# Fitting a helical minibinder to the strands of TonB

The target, the energy transducer TonB from Sandarakinorhabdus, poses a problem of mixed chemistry. Its site consists largely of strands and loops where arginines, nonpolar side chains and backbone polar groups lie close together. A binder must cover the greasy patches without stranding charges or hydrogen-bonding groups.

Target sequence: DPPVVAPPAPPAPPAPPAVAPQPATPKGRGNVFSDDDYPSASRAAEEEGVTRVSYVVGTDGRVTGCEVVQSSGFKRLDDATCSIIQRRFRFNPATRDGQPVPERKTQPVRWRLTN

Starting design, a 94-residue minibinder: GLTEEEKRQRFENFLFDQMEAILKGIRTEEELERYLERLEAATEEVFEETEVTEEELEEAFEQFRPNLRPTPREERLFERQKERLLEMLRRVRQ

All structures here are computed, so every effect on binding is a prediction and not a measurement. Each round mutates the reference, meaning the best binder so far, and mutations are carried forward only when they improve on it.

## Round 1: N to F at position 67

Binder N67, in helix 3, hydrogen-bonds to the backbone of target N31 and F33 and packs against target V32 and V109. Compared with the reference, the mutant shows a predicted gain in affinity and replaces it. The ring lies against target N31, F33, F89 and Q107, while a backbone hydrogen bond to target R110 persists. Aromatic burial probably outweighs the lost polar bonds.

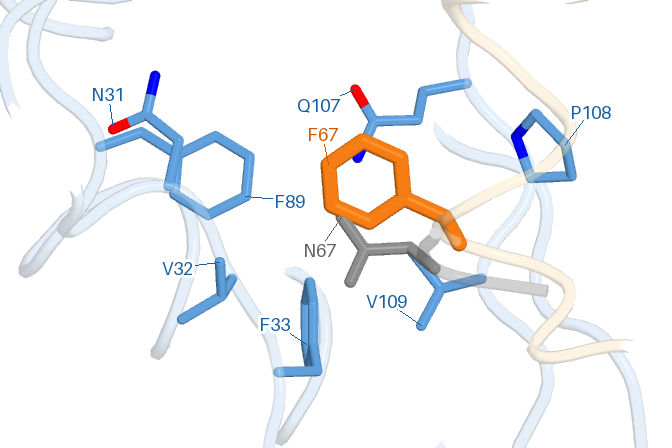
N to F at position 67 near target N31, F33, F89 and Q107, with the old side chain gray, the new one orange and target residues blue. Here and below, any dashes link polar atoms that lie close in one sampled model; only those that persist from model to model count as bonds in the text.

## Round 2: R to F at position 8, F to N at position 67, L to Y at position 68

Binder R8, in helix 1, grazes target E103 and R104. F67 occupies its aromatic patch, and its neighbor L68 touches target P108 and backbone-bonds to target R110. Modeling suggests far poorer binding, with no reliable pose. Losing the F67 ring plausibly contributes, but the three mutations cannot be separated.

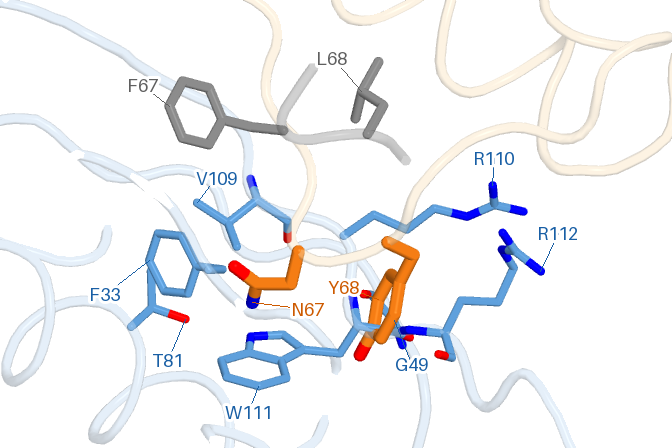
F to N at position 67 and L to Y at position 68, overlaid on the reference pose near target F33, V109 and R110.

## Round 3: Q to E at position 9

Binder Q9, in helix 1, only brushes target R104 and T106. For this binder, the mutation is predicted to be roughly neutral. The glutamate finds no lasting partner, so a nearby arginine does not guarantee a salt bridge.

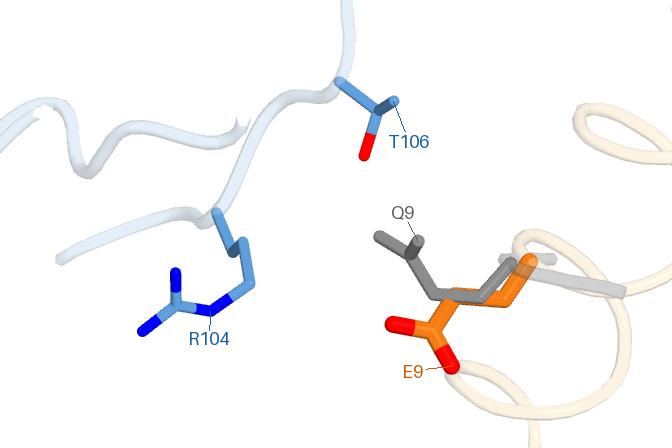
Q to E at position 9 beside target R104 and T106.

## Round 4: Q to N at position 9, L to W at position 23

Binder Q9 is peripheral, while L23, further along helix 1, rests against target R110. Here the pair lowers predicted binding. N9 makes no stable contact, and W23 lies against target V50 instead. Losing the packing on that arginine may be the cost.

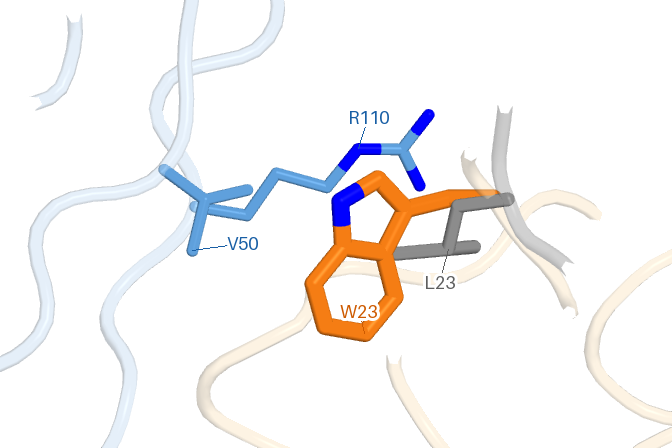
L to W at position 23 with target V50 and R110.

## Round 5: F to H at position 64, L to I at position 68

Both binder residues sit in helix 3 against target P108. Once they are mutated, the modeled interaction is severely undermined, and no dependable pose emerges. Isoleucine branches close to the backbone and might disturb the hydrogen bond to target R110, though histidine could also be responsible.

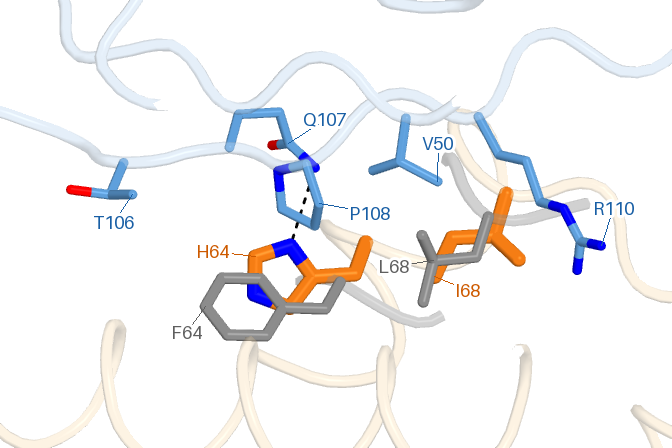
F to H at position 64 and L to I at position 68 near target P108 and R110.

## Round 6: Q to A at position 9, E to Y at position 20

Binder Q9 skims the target, and in this reference E20, also in helix 1, just reaches target R52 and Q70. Carrying both mutations, the modeled complex appears about as stable as the reference. A9 has no lasting contact. Y20 packs against target V50, but binder D17 loses its salt bridge to target R52, and these effects may cancel.

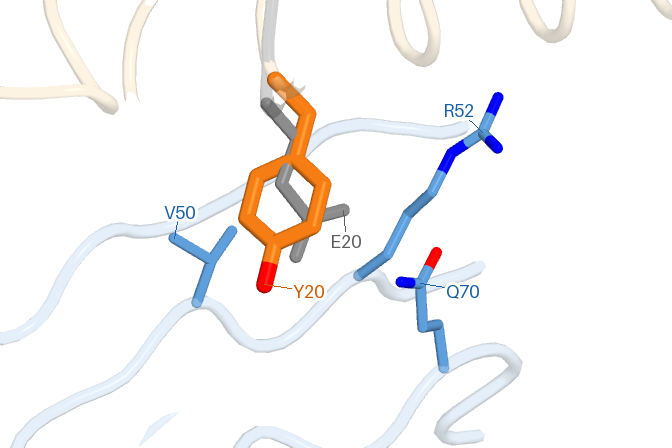
E to Y at position 20 among target V50, R52 and Q70.

## Round 7: F to Y at position 16, F to Q at position 64

Binder F16, in helix 1, covers target V50, R52 and P108, and F64 also touches that proline. Relative to the reference, this variant gains predicted affinity, and both mutations are kept. Y16 settles on target T106 and P108, and binder E20 now packs against target V50. Q64 retains the proline contact and adds a hydrogen bond to target Q107. An amide may suit this partly polar strand, although neither mutation is tested alone.

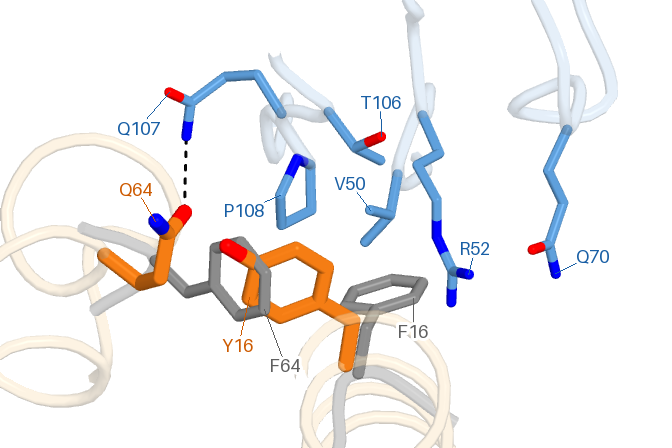
F to Y at position 16 and F to Q at position 64 near target T106, Q107 and P108.

## Round 8: F to P at position 67, R to I at position 69

Binder F67 covers the aromatic patch. R69, in the following loop, forms a salt bridge with target D35 and backbone bonds with target R110 and R112. The calculation suggests much poorer binding. The binder adopts a different pose, with P67 grazing target R52 and I69 disengaged. Proline lacks both an aromatic ring and a backbone NH, which could compound the lost charge pair.

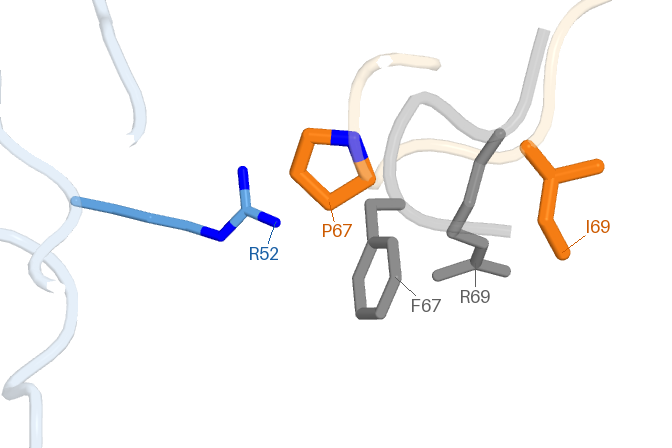
F to P at position 67 and R to I at position 69 near target R52, with the old binder overlaid on the new pose.

## Round 9: Q to H at position 63, R to M at position 65, V to A at position 92

Binder Q63 and R65, in helix 3, and V92, in helix 4, have no persistent contact with the target. For this binder, the mutations help predicted binding, and all three join the reference. The new residues make no lasting contact either, so the contacts do not explain the gain.

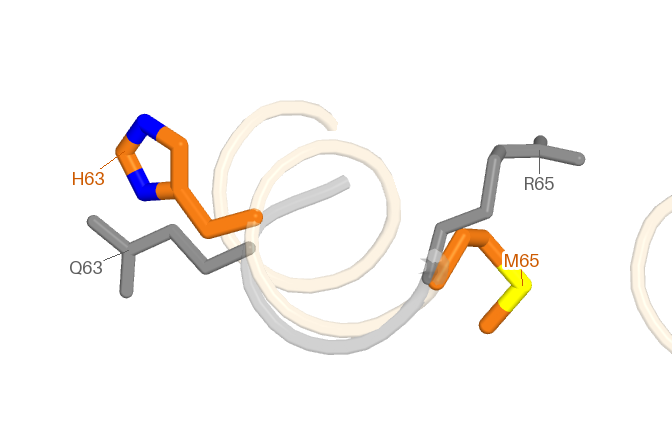
Q to H at position 63 and R to M at position 65, with no target residue close enough to draw.

## Round 10: F to N at position 67

Binder F67 lies against target N31, F33, F89 and Q107. Here the reversion sharply lowers predicted binding. N67 keeps only the backbone bond to target R110. Although binder Y16 gains contacts, Q64 lets go of target Q107 and P108, and L68 loses its backbone bond. This single mutation suggests that the ring also holds its neighbors in place.

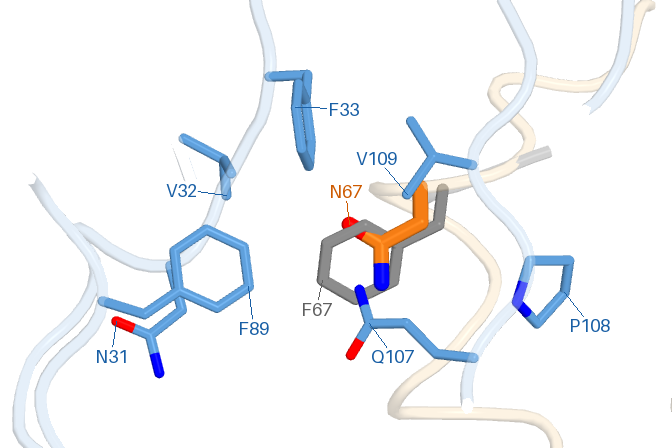
F to N at position 67 near target F33, F89 and Q107.

## Round 11: E to Q at position 20, L to R at position 23

Binder E20 now packs against target V50 and pairs with target R52, while L23 leans on target R110. Once both are replaced, the predicted interaction is badly weakened, leaving no trustworthy pose. Removing an acid and adding a base opposite arginines probably invites repulsion.

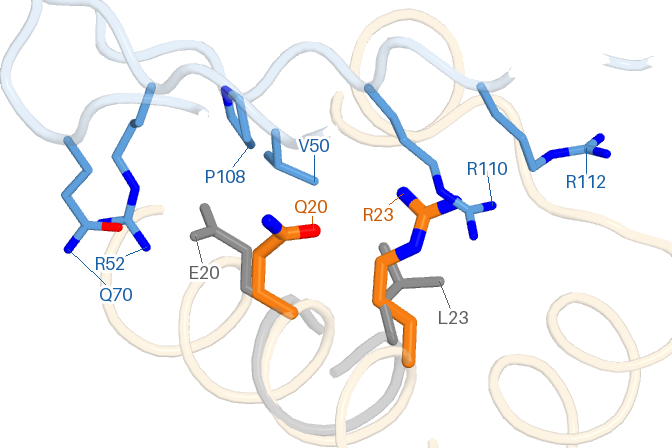
E to Q at position 20 and L to R at position 23, overlaid on the reference pose near target R52 and R110.

## Round 12: E to F at position 20, E to Y at position 74

Binder E20 forms a salt bridge with target R52, and E74, in helix 4, forms one with target R110. Carrying these rings, the modeled complex appears far less stable, and its pose is uncertain. Since tyrosine is tolerated at position 20 in round 6, suspicion leans toward the loss of E74, without proof.

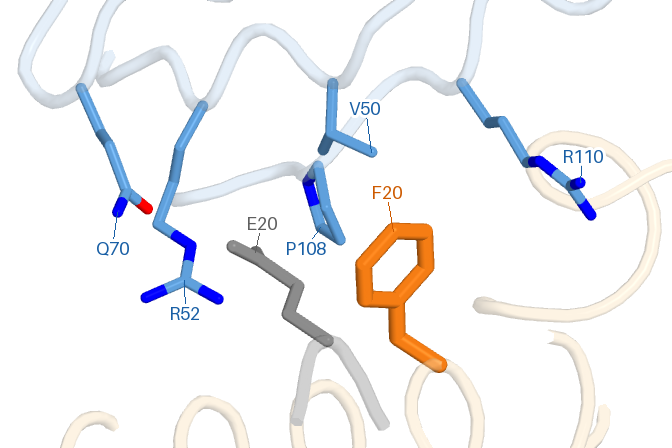
E to F at position 20 near target V50, R52 and P108.

## Round 13: F to T at position 67, R to E at position 69

Binder F67 supplies aromatic packing, and R69 pairs with target D35. Against the reference, the variant shows a large predicted loss of affinity and no convincing pose. Threonine is probably too small to replace the ring, and glutamate would face a like charge.

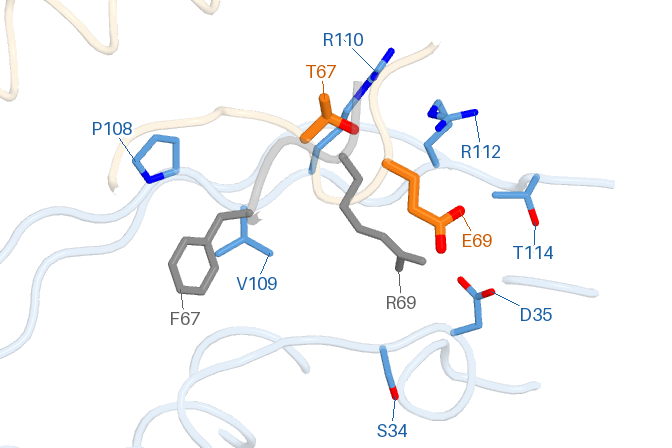
F to T at position 67 and R to E at position 69, overlaid on the reference pose near target D35, V109 and R110.

## Round 14: Y to D at position 16, E to A at position 20

Binder Y16 covers target T106 and P108, and E20 engages target V50 and R52. The model suggests poorer binding. D16 still touches the proline and backbone-bonds to target R52, which A20 scarcely reaches. Binder H63 gains a hydrogen bond to target Q107, but the smaller side chains probably leave too much surface uncovered.

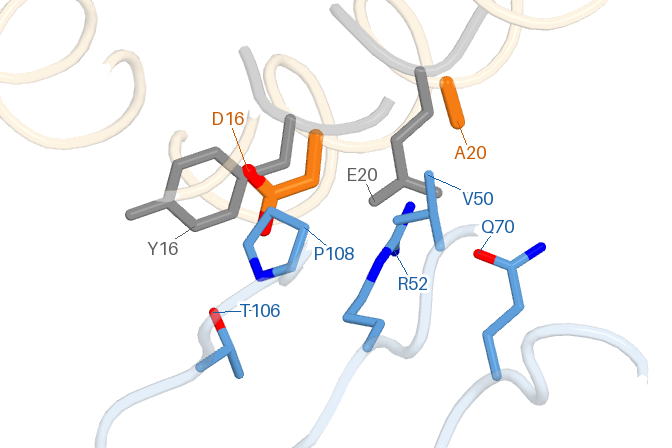
Y to D at position 16 and E to A at position 20 near target V50, R52 and P108.

## Round 15: E to Y at position 5, F to T at position 67

Binder E5, early in helix 1, hydrogen-bonds to the backbone of target R104, and F67 sits on the aromatic patch. For this binder, the pair is predicted to hinder binding greatly. The pose shifts: Y5 packs against target R104, and T67 touches target F33, Q107 and V109 but misses F89. Binder R8 loses its salt bridge to target E103, and Q64 its bond to target Q107. New hydrogen bonds from threonine apparently cannot compensate.

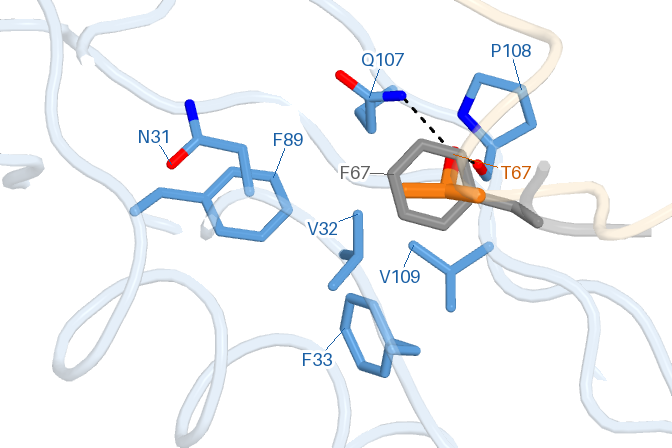
F to T at position 67 near target F33, F89, Q107 and V109.

## Round 16: E to D at position 5, P to M at position 70

Binder E5 reaches the backbone of target R104, while P70, in the loop, lightly touches target R110 and R112. Here the mutations lower predicted binding. M70 remains marginal and D5 loses contact. Aspartate may be too short, or the loop may miss proline's rigidity.

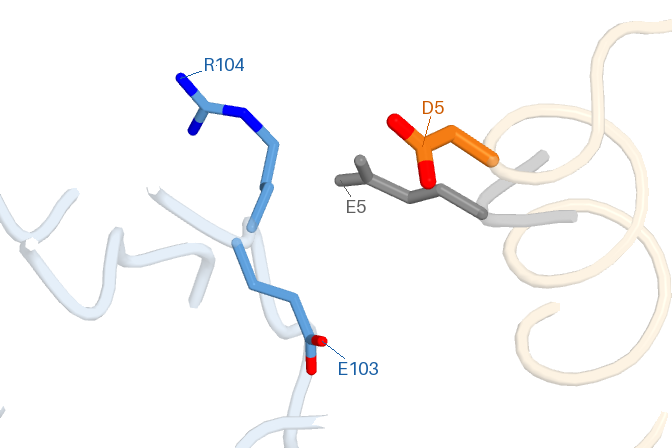
E to D at position 5 beside target E103 and R104.

## Round 17: F to K at position 67, L to K at position 68

Binder F67 and L68 both make backbone hydrogen bonds with target R110. Once lysines replace them, the computed interaction is severely undermined, with no credible pose. The likely causes are lost aromatic packing and added positive charge near the target's arginines.

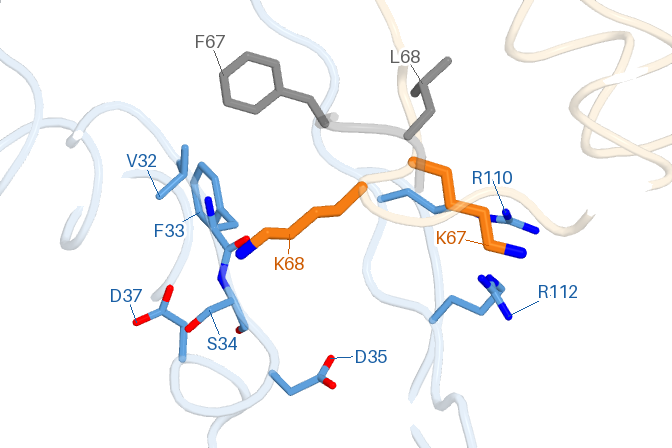
F to K at positions 67 and L to K at position 68, overlaid on the reference pose near target F33, R110 and R112.

## Round 18: E to L at position 5, L to I at position 68

Binder E5 bonds to the backbone of target R104, and L68 backbone-bonds to target R110. Carrying both mutations, the modeled complex appears much less stable. L5 moves onto target P23, and binder R8 parts from target E103. I68 touches target P108 but lacks the backbone bond. Round 5 shares this isoleucine, which implicates branching without isolating it.

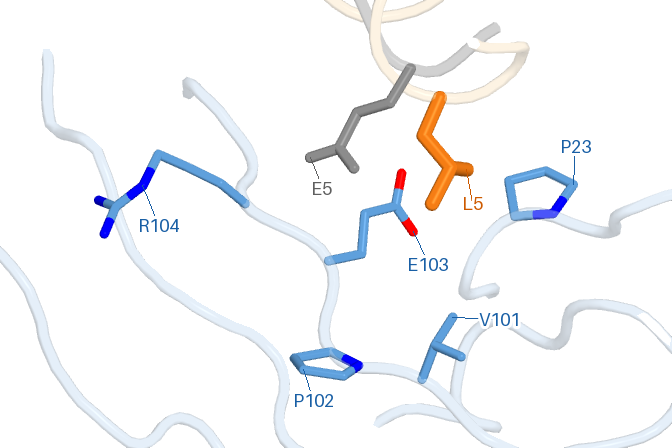
E to L at position 5 near target P23, E103 and R104.

## Round 19: E to L at position 20, R to N at position 69

Binder E20 and R69 form salt bridges with target R52 and D35, respectively. Compared with the reference, the variant shows essentially no change in predicted affinity. L20 packs against target V50 and P108, while N69 hydrogen-bonds with target R110 and R112; binder Y16 slips off target T106. The new packing and hydrogen bonds may offset the lost charge pairs.

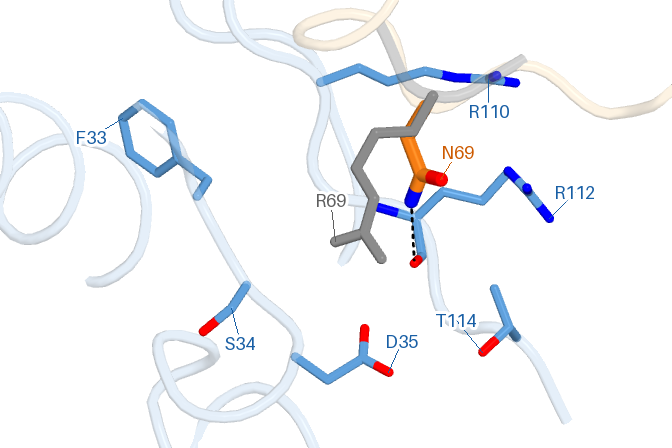
R to N at position 69 near target D35, R110 and R112.

## The resulting binder

The best design combines the mutations of rounds 1, 7 and 9. It is predicted to bind far better than the starting design, with a confidently modeled interface.

Final sequence: GLTEEEKRQRFENFLYDQMEAILKGIRTEEELERYLERLEAATEEVFEETEVTEEELEEAFEHQMPFLRPTPREERLFERQKERLLEMLRRARQ

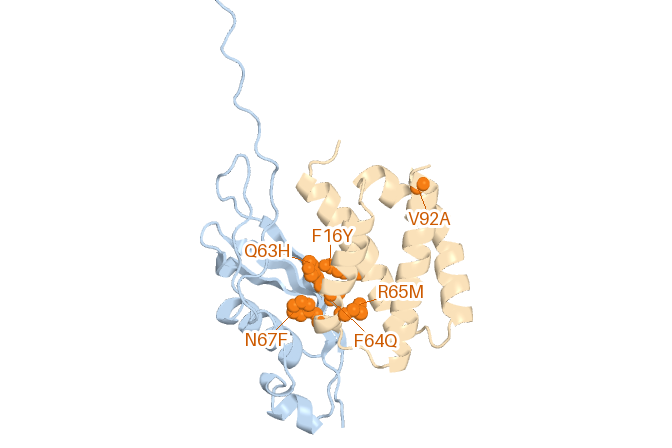
The final complex, with the target pale blue, the binder pale orange and side chains that differ from the start shown as orange spheres.

## What this target wants

Most clearly, the predictions favor phenylalanine at binder position 67, against target F33 and F89, with the backbone of binder residues 67 and 68 bonded to target R110. They favor keeping leucine at position 68, and pairing Y16 with Q64 over target T106, Q107 and P108. Binder H63, M65 and A92 help as a group, for reasons the contacts leave open.

Around this core, the models favor retaining binder E5 near target R104, and L23 and E74 at target R110, though these are only tested alongside other mutations. Binder D17 and R8 supply salt bridges to target R52 and E103. Position 9 is permissive, and positions 20 and 69 can together trade their salt bridges for packing and hydrogen bonds.

The predictions disfavor small, polar or proline residues at binder position 67, and variants with isoleucine at position 68, positive charge facing target R110, or an acid facing target D35.